Mutating a nanobody against ORF9

Target, ORF9 (possibly just one domain of it): MAKNRSKKAARFGAFAERAAFGRYGLEPDRDSWHDARDRDGRPWDVKACMLSRDSARFRLWADQHSRLRSEGGGYVFVGYLPRGSGIQVKQMRTVRAASITAEFYTAGNHAKGDQLKIPPRAVFVR

Starting nanobody: EVQLVESGGGLVQAGGSLRLSCVASGITISKDTMAWYRQPPGNERDWVATILEESTTYADSVKGRFTVSRDNAKNTLYLQMNSLEPEDTATYYCWDVEHRIWGQGTLVTVSS

Predicted starting complex, target first:
């Protein structure tokens, strides 16, 4: 059960990533700490979440966030629902890393990582 | 070699319809993420629509009027444009995300 959900989630994440690239004209950057770059060379990372889940959250990592911010990049947030073997994108938005002012915190078991969880309603209402 | 070639643009009266084609050669687009963009005169390229497998998404300004589709046997991406408005005047480009290839564009002019 858990393995099947992990494989399905990874596939859905890949679909969401591809949709984001198509929407924003992003070029994939496979051997890097981020997912893609725009035409100006700014880095972008795709964060996807399944909207049908009550606990849906986007998770950001402080190290990646700092690099995105320093290079003028940001995130593509994708909210989706499953549809057949793929997804239906419901909402999608870019947010520059510099515009995110919330504080990152250290999760218990993650010795090197600070994180920030953002609910979909905080991203897509604005 | 490897290219995307748009066609089907032209001059049309407001309220009219056009179908754009984007024919791929040198690559197979059947499983690729494909998108239509448009560049109005003197402006930046704006996103119009994306197709990924059978899932489609559209810019708010074209929802209900434009339909993206593809014919895998012909290795061709389509954009059906109905109820055209003067604000739809632009050069339309197709984009293959995975292969990082843009077409040359086809001009659509909508007169009032």
């Amino acid at each position: 059960m858990a393995k099947n959900r992990s494989k399905k989630a990874a596939r859905f994440g890949a679909f969401a990533e591809r949709a984001a690239f198509g929407r924003y004209g992003l070029e994939p950057d496979r051997d890097s700490w981020h997912d893609a770059r725009d035409r100006d060379g700014r880095p972008w990372d795709v964060k996807a979440c399944m909207l049908s889940r009550d606990s849906a959250r986007f998770r950001l990592w402080a190290d990646q966030h700092s690099r995105l911010r320093s290079e003028g990049g940001g995130y593509v947030f994708v909210g989706y629902l499953p549809r057949g073997s793929g997804i239906q994108v419901k909402q999608m938005r870019t947010v520059r890393a510099a515009s995110i002012t919330a504080e990152f915190y250290t999760a218990g078991n993650h010795a090197k990582g600070d994180q920030l969880k953002i609910p979909p309603r905080a991203v897509f209402v604005r | 070699e490897v290219q995307l070639v748009e066609s089907g643009g032209g001059l049309v009266q407001a309220g009219g319809s056009l179908r754009l084609s984007c024919v791929a050669s040198g690559i197979t687009i059947s499983k690729d993420t494909m998108a239509w963009y448009r560049q109005p005169p003197g402006n930046e390229r704006d996103w119009v629509a994306t197709i990924l497998e059978e899932s489609t998404t559209y810019a708010d300004s074209v929802k209900g009027r434009f339909t993206v589709s593809r014919d895998n046997a012909k290795n061709t991406l389509y954009l059906q444009m109905n109820s055209l408005e003067p604000e739809d005047t632009a050069t339309y480009y197709c984009w293959d995300v995975e292969h990082r290839i843009w077409g040359q564009g086809t001009l659509v002019t909508v007169s009032s």

Numbering runs sequentially along each chain, without an antibody scheme. The site is a helical stretch of the target (F15 to Y24), the loop after it (G25 to P28), and a strand around I87 to V89. At the start, the nanobody's CDR1 and CDR3 meet target R18, CDR3 also covers F21 and the loop, and CDR2 reaches from F15 to the strand. Framework residue Y37 hydrogen bonds to the backbone of target G22, R23 and G25, while W47 rests on R23.

All structures and outcomes here are computer predictions, scored on a modelled interface, and none is a measurement. Each variant is compared with the parent sequence, meaning the best design so far. Mutated residues always belong to the nanobody, and the partners named for them belong to the target.

Variant 1 is S55->T/V97->A/R100->Q. S55 hydrogen bonds to the I87 backbone, V97 sits against F21, and R100 lies along E27 and P28, bonding to the P28 backbone. Predicted affinity falls sharply, and no reliable binding pose emerges. Alanine offers F21 less surface and glutamine lacks arginine's reach and charge, so CDR3 may lose its hold.

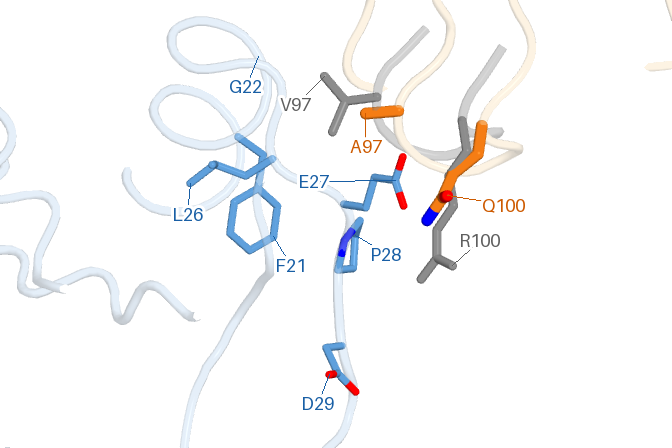
R100->Q and V97->A near target F21, E27 and P28, with old side chains gray, new ones orange and target residues blue. In every panel, a dashed line is a polar contact in that particular model; some don't hold up in repeat predictions, and the text doesn't count them.

Variant 2 is K31->A/T33->Q, in CDR1. K31 bonds to R18 through its backbone, while T33 both hydrogen bonds to R18 and presses against it. Computed binding goes far down, leaving the placement uncertain. Alanine can still make a backbone bond, so the longer glutamine crowding R18 is my suspect, though it is not tested alone.

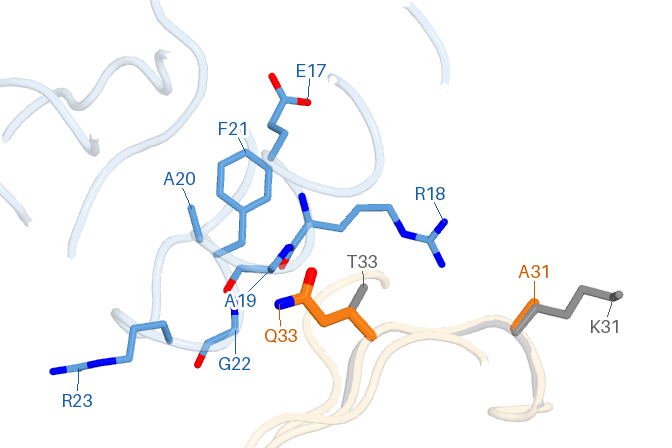
T33->Q and K31->A beside target R18, with the variant laid onto the earlier pose.

Variant 3, V97->F/R100->P, changes the CDR3 residues facing F21 and the E27/P28 loop. It badly underperforms in silico, with no dependable pose. Phenylalanine may be too big for the space beside F21, and proline removes the hydrogen-bonding side chain while restricting the backbone.

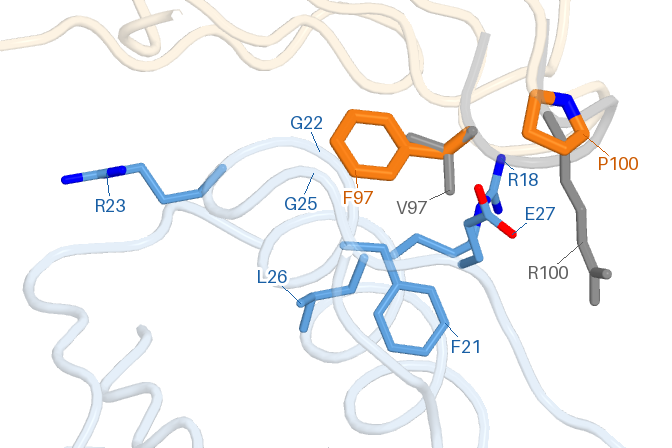
V97->F and R100->P overlaid on the earlier pose, near target F21, L26 and E27.

Variant 4 is E53->Y/W95->H. E53 leans on F15, and W95 only grazes F21, G25 and L26. Predicted binding is much weaker, and the complex cannot be modelled with confidence. Those modest contacts hardly explain it, although the large tryptophan ring may help support CDR3.

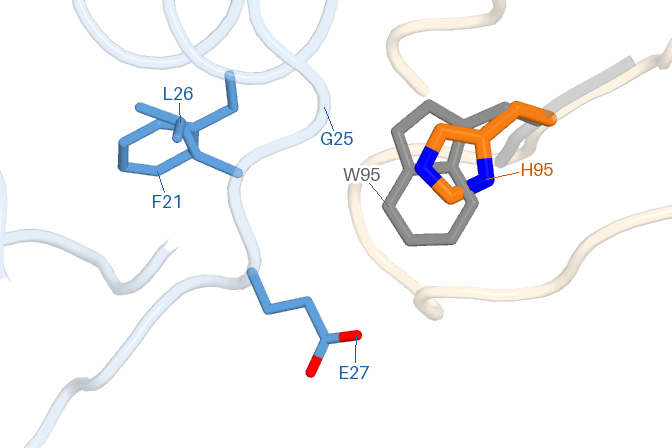
W95->H near target F21, G25 and L26, superposed on the earlier pose.

Variant 5 is T33->V/L52->S/V97->S. T33 bonds to R18, L52 covers F15 and R18, and V97 touches F21. The result is far inferior by the score, with no trustworthy pose. Valine lacks threonine's hydroxyl, and the serines put small polar groups where hydrocarbon met aromatic rings, so each swap could hurt.

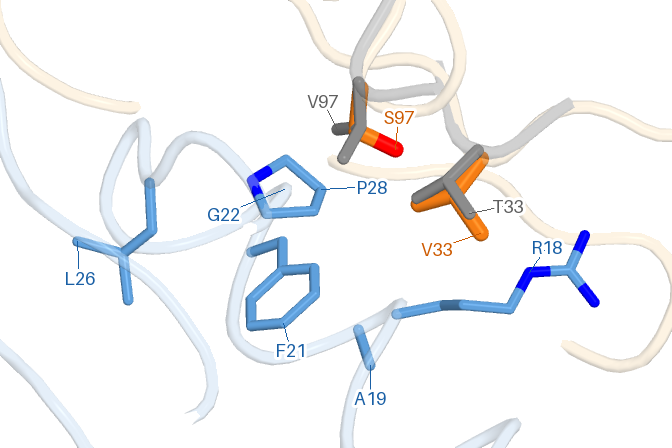
V97->S and T33->V around target R18 and F21, placed on the earlier pose.

Variant 6, V97->P/R100->M, replaces the valine on F21 and the arginine bonded to P28. Computed binding drops steeply, and the nanobody finds no convincing position. Methionine is long but cannot donate that hydrogen bond, and proline may reshape CDR3.

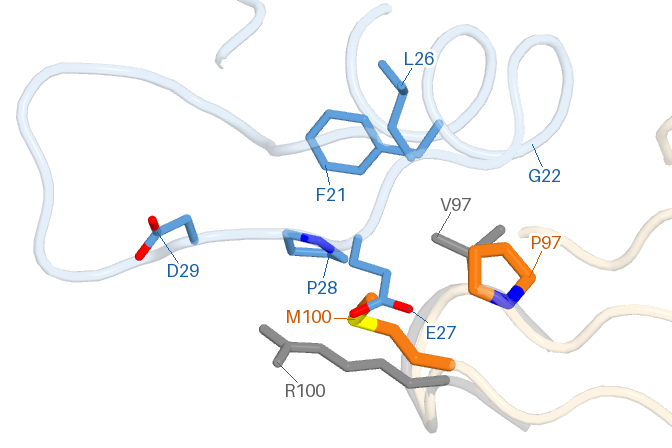
R100->M and V97->P near target F21 and P28, shown on the earlier pose.

Variant 7 is D32->E/T50->S. D32 just brushes R18, and T50 lightly touches G22 and R23. Predicted affinity falls a long way, and the pose becomes unreliable. Both swaps are conservative, and the contacts do not account for the loss.

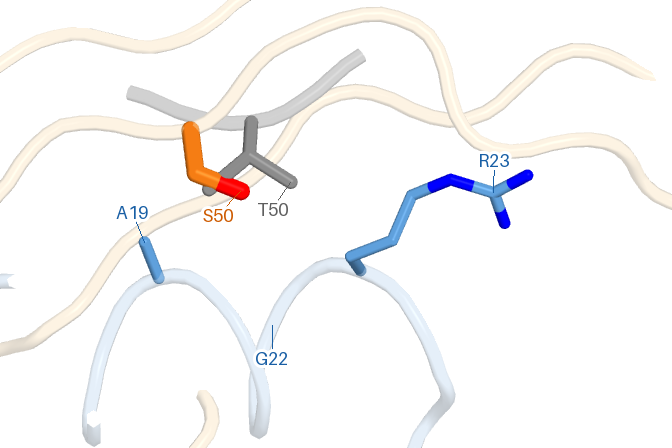
T50->S beside target A19, G22 and R23.

Variant 8 is T57->Q, at a CDR2 position resting on V89. Predicted binding is stronger, and this becomes the parent sequence. Q57 still rests on V89, so no new partner explains the gain. Its longer side chain may simply fit the strand better.

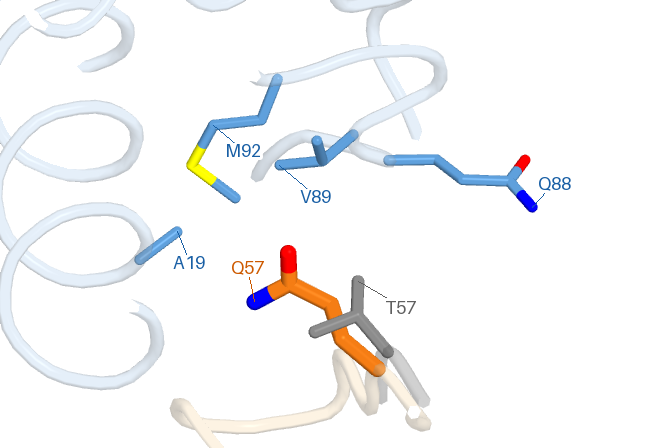
T57->Q near target Q88, V89 and M92.

Variant 9 is K31->E/V97->M. In the new parent, K31 keeps its backbone bond to R18, and V97 touches both F21 and P28. The pair is greatly inferior by the score and yields no credible pose. Methionine may fit less neatly than compact valine, though the charge reversal at 31 could also matter.

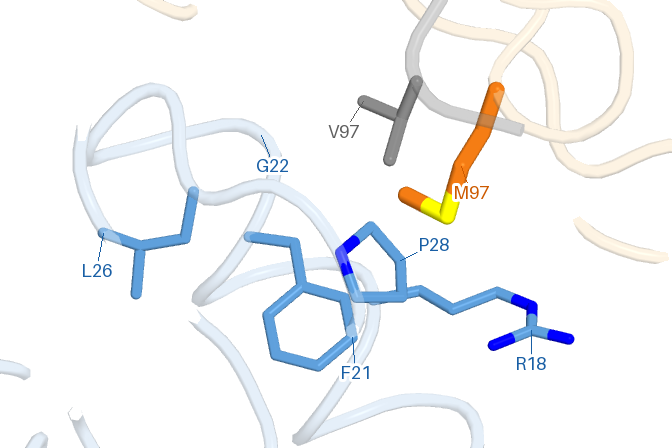
V97->M among target F21, L26 and P28.

Variant 10 is L52->F/S55->R/E98->Q. L52 contacts F15, R18 and A19, S55 bonds to the I87 backbone, and E98 forms a salt bridge with R18. Computed binding goes down heavily, with no settled pose. Glutamine gives up the charge pairing, and the bulkier CDR2 residues may not fit between helix and strand.

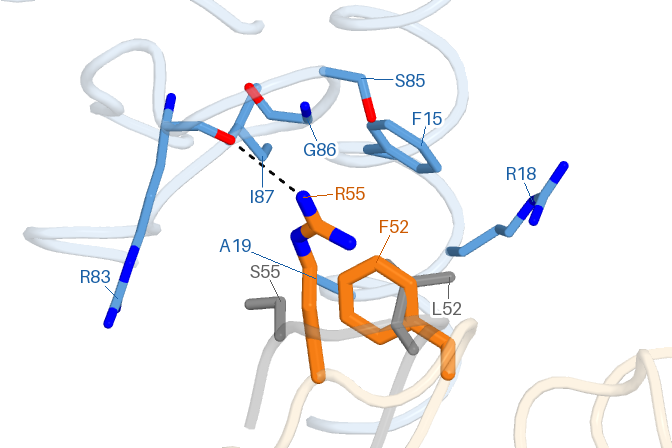
L52->F and S55->R near target F15, R18 and I87.

Variant 11 is K31->S/A35->G/R100->K. K31 bonds to R18 by its backbone, A35 skims G22, and R100 bonds to the P28 backbone. Predicted affinity falls markedly. Yet S31 and K100 keep those bonds, and K100 also lies against P28. G35 has no steady contact, T50 gains a bond to the G22 backbone, and Y37 loses its bond to the R23 backbone. The nanobody may sit differently on the helix, but this only partly explains so large a drop.

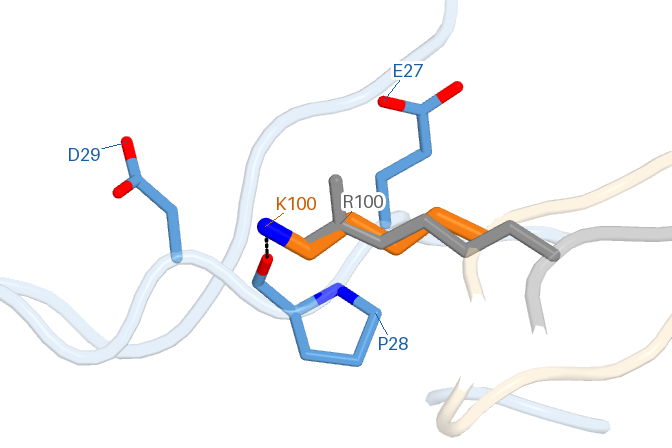
R100->K beside target E27, P28 and D29.

Variant 12 is T50->G/L52->I/R100->Y. T50 is in slight contact with G22 and R23, L52 spans F15, R18 and A19, and R100 bonds to P28. It underperforms in silico by a wide margin. G50 loses steady contact, I52 touches only F15, and Y100 lies on E27 and P28 without the hydrogen bond. K31 and T33 also lose their bonds to R18, and V97 leaves P28, suggesting that the interface loosens well beyond the mutated sites.

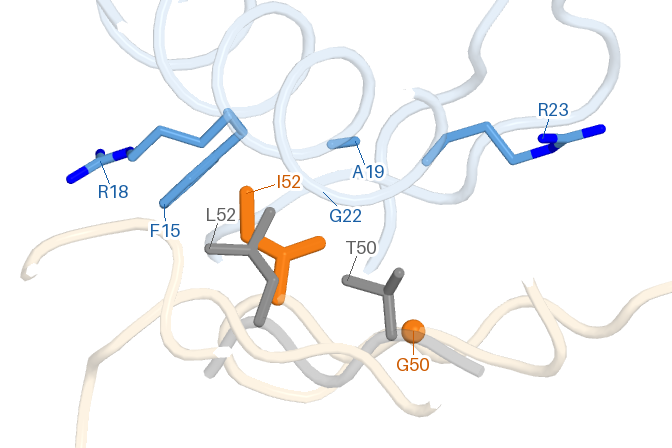
L52->I and T50->G near target F15, R18 and G22.

Variant 13 is L52->E/E53->W/S55->L. L52 lies on the helix, E53 touches F15 and now forms a salt bridge with R18, and S55 bonds to the I87 backbone. Predicted binding is far weaker, and no clear pose is found. Likely costs include a charge against F15 and A19, the missing salt bridge and the loss of the serine hydroxyl.

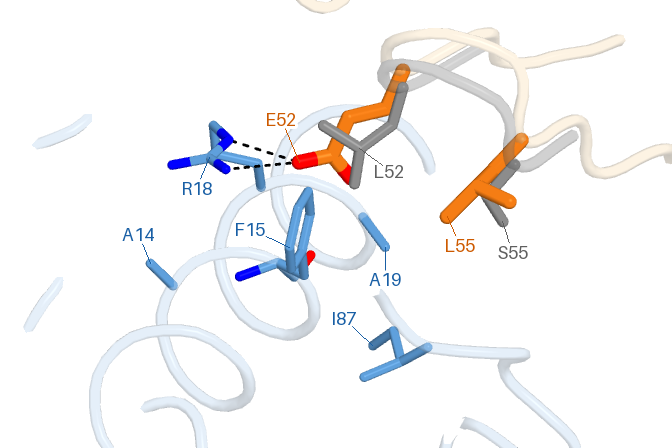
L52->E and S55->L near target F15, A19 and I87.

Variant 14 is L52->V/E54->G. L52 touches F15, R18 and A19, while E54 has no lasting target contact. Computed binding goes up, and both mutations join Q57 in the parent sequence. V52 contacts just R18, G54 comes lightly against G86 and I87, and S55 loses its bond to I87. These contacts do not explain a gain. Perhaps a smaller hydrophobic residue and a flexible glycine let CDR2 settle more comfortably.

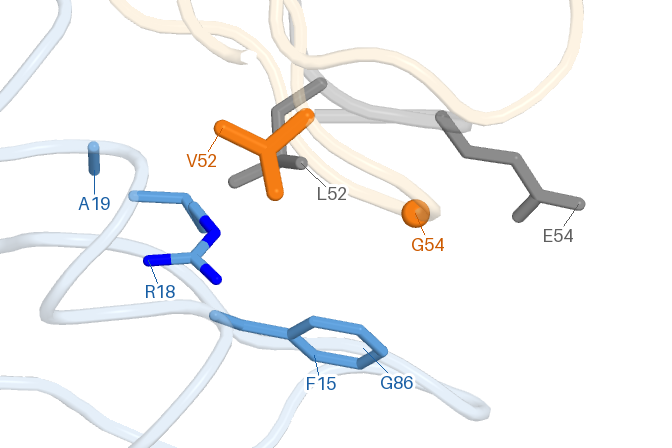
L52->V and E54->G near target F15, R18 and G86.

Variant 15 is S30->K/E53->M/E98->D. S30 makes no steady contact, E53 rests on F15, and E98 pairs with R18. Predicted affinity rises, so all three are carried forward. K30 stays off the target, while D98 keeps the salt bridge and also presses on R18. M53 contacts F15 and G86 and makes a backbone-to-backbone bond with I87. The G54 backbone now bonds to R83, S55 bonds to the V89 backbone, and W95 gains contact with G22. Meanwhile V52 leaves R18, W95 leaves L26, and V97 leaves P28. Closer pairing of CDR2 with the strand plausibly outweighs these losses, though no single mutation can take the credit.

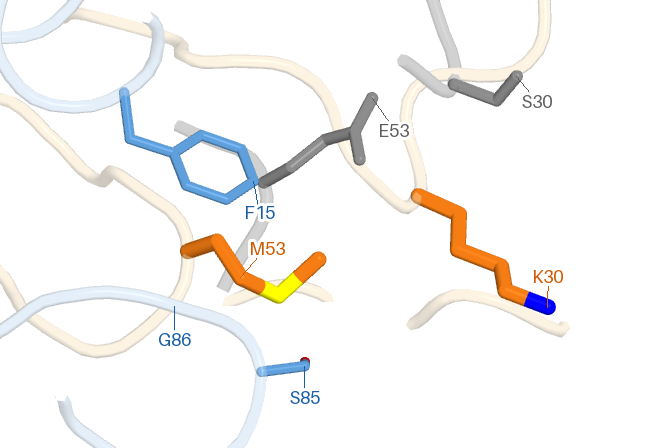
E53->M and S30->K, with target F15, S85 and G86.

Variant 16 is A35->S/S55->K/D98->S. A35 grazes G22, S55 bonds to the I87 and V89 backbone and lies against Q88, and D98 holds R18. This one is much inferior by the score. S35 gains a bond to the G22 backbone, but K55 moves to F15 and S98 has no steady contact. M53 trades G86 and I87 for R18, G54 loses R83, and W95 regains L26. The new contacts apparently cannot make up for the lost strand pairing and salt bridge.

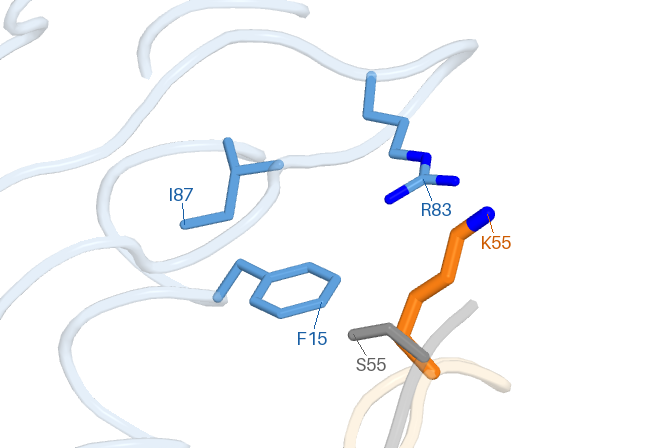
S55->K near target F15, R83 and I87, with the old binder laid onto the new pose.

The best design is variant 15, carrying S30->K/L52->V/E53->M/E54->G/T57->Q/E98->D. Its interface is confidently modelled, and its predicted binding is far stronger than the starting nanobody's.

Final sequence: EVQLVESGGGLVQAGGSLRLSCVASGITIKKDTMAWYRQPPGNERDWVATIVMGSTQYADSVKGRFTVSRDNAKNTLYLQMNSLEPEDTATYYCWDVDHRIWGQGTLVTVSS

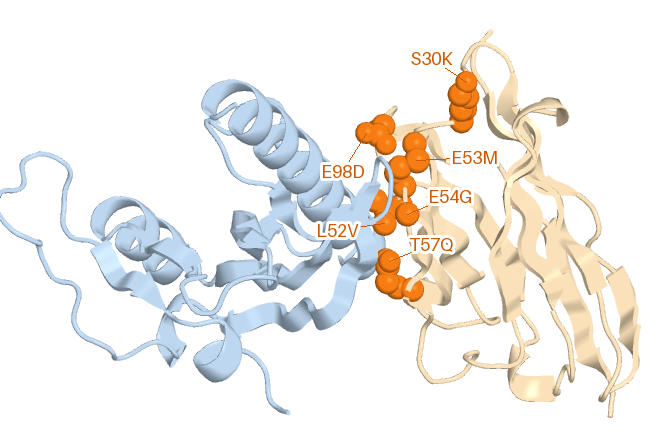
The final complex, with the target pale blue, the nanobody pale orange and side chains that differ from the start as orange spheres.

So what does this target want? Along the helix, the predictions favor an acidic residue at nanobody position 98 and threonine at 33 for target R18. They favor modest hydrophobic side chains, V52 and M53, over target F15, with V52 also touching A19. Nanobody W95 and V97 cover target F21, Y37 and W47 hold the end of the helix, and R100 rests on P28. Along the strand, they favor glycine at 54, a small hydrogen-bonding serine at 55 and glutamine at 57, with CDR2 lying backbone to backbone against target I87.

The predictions disfavor neutralizing position 98, enlarging 55, or making 52 polar or aromatic. Every variant that changes T33, A35, T50, V97 or R100 also scores far lower, so these are best left alone. Only T57->Q is tested by itself, however, so the other preferences are inferences from combinations.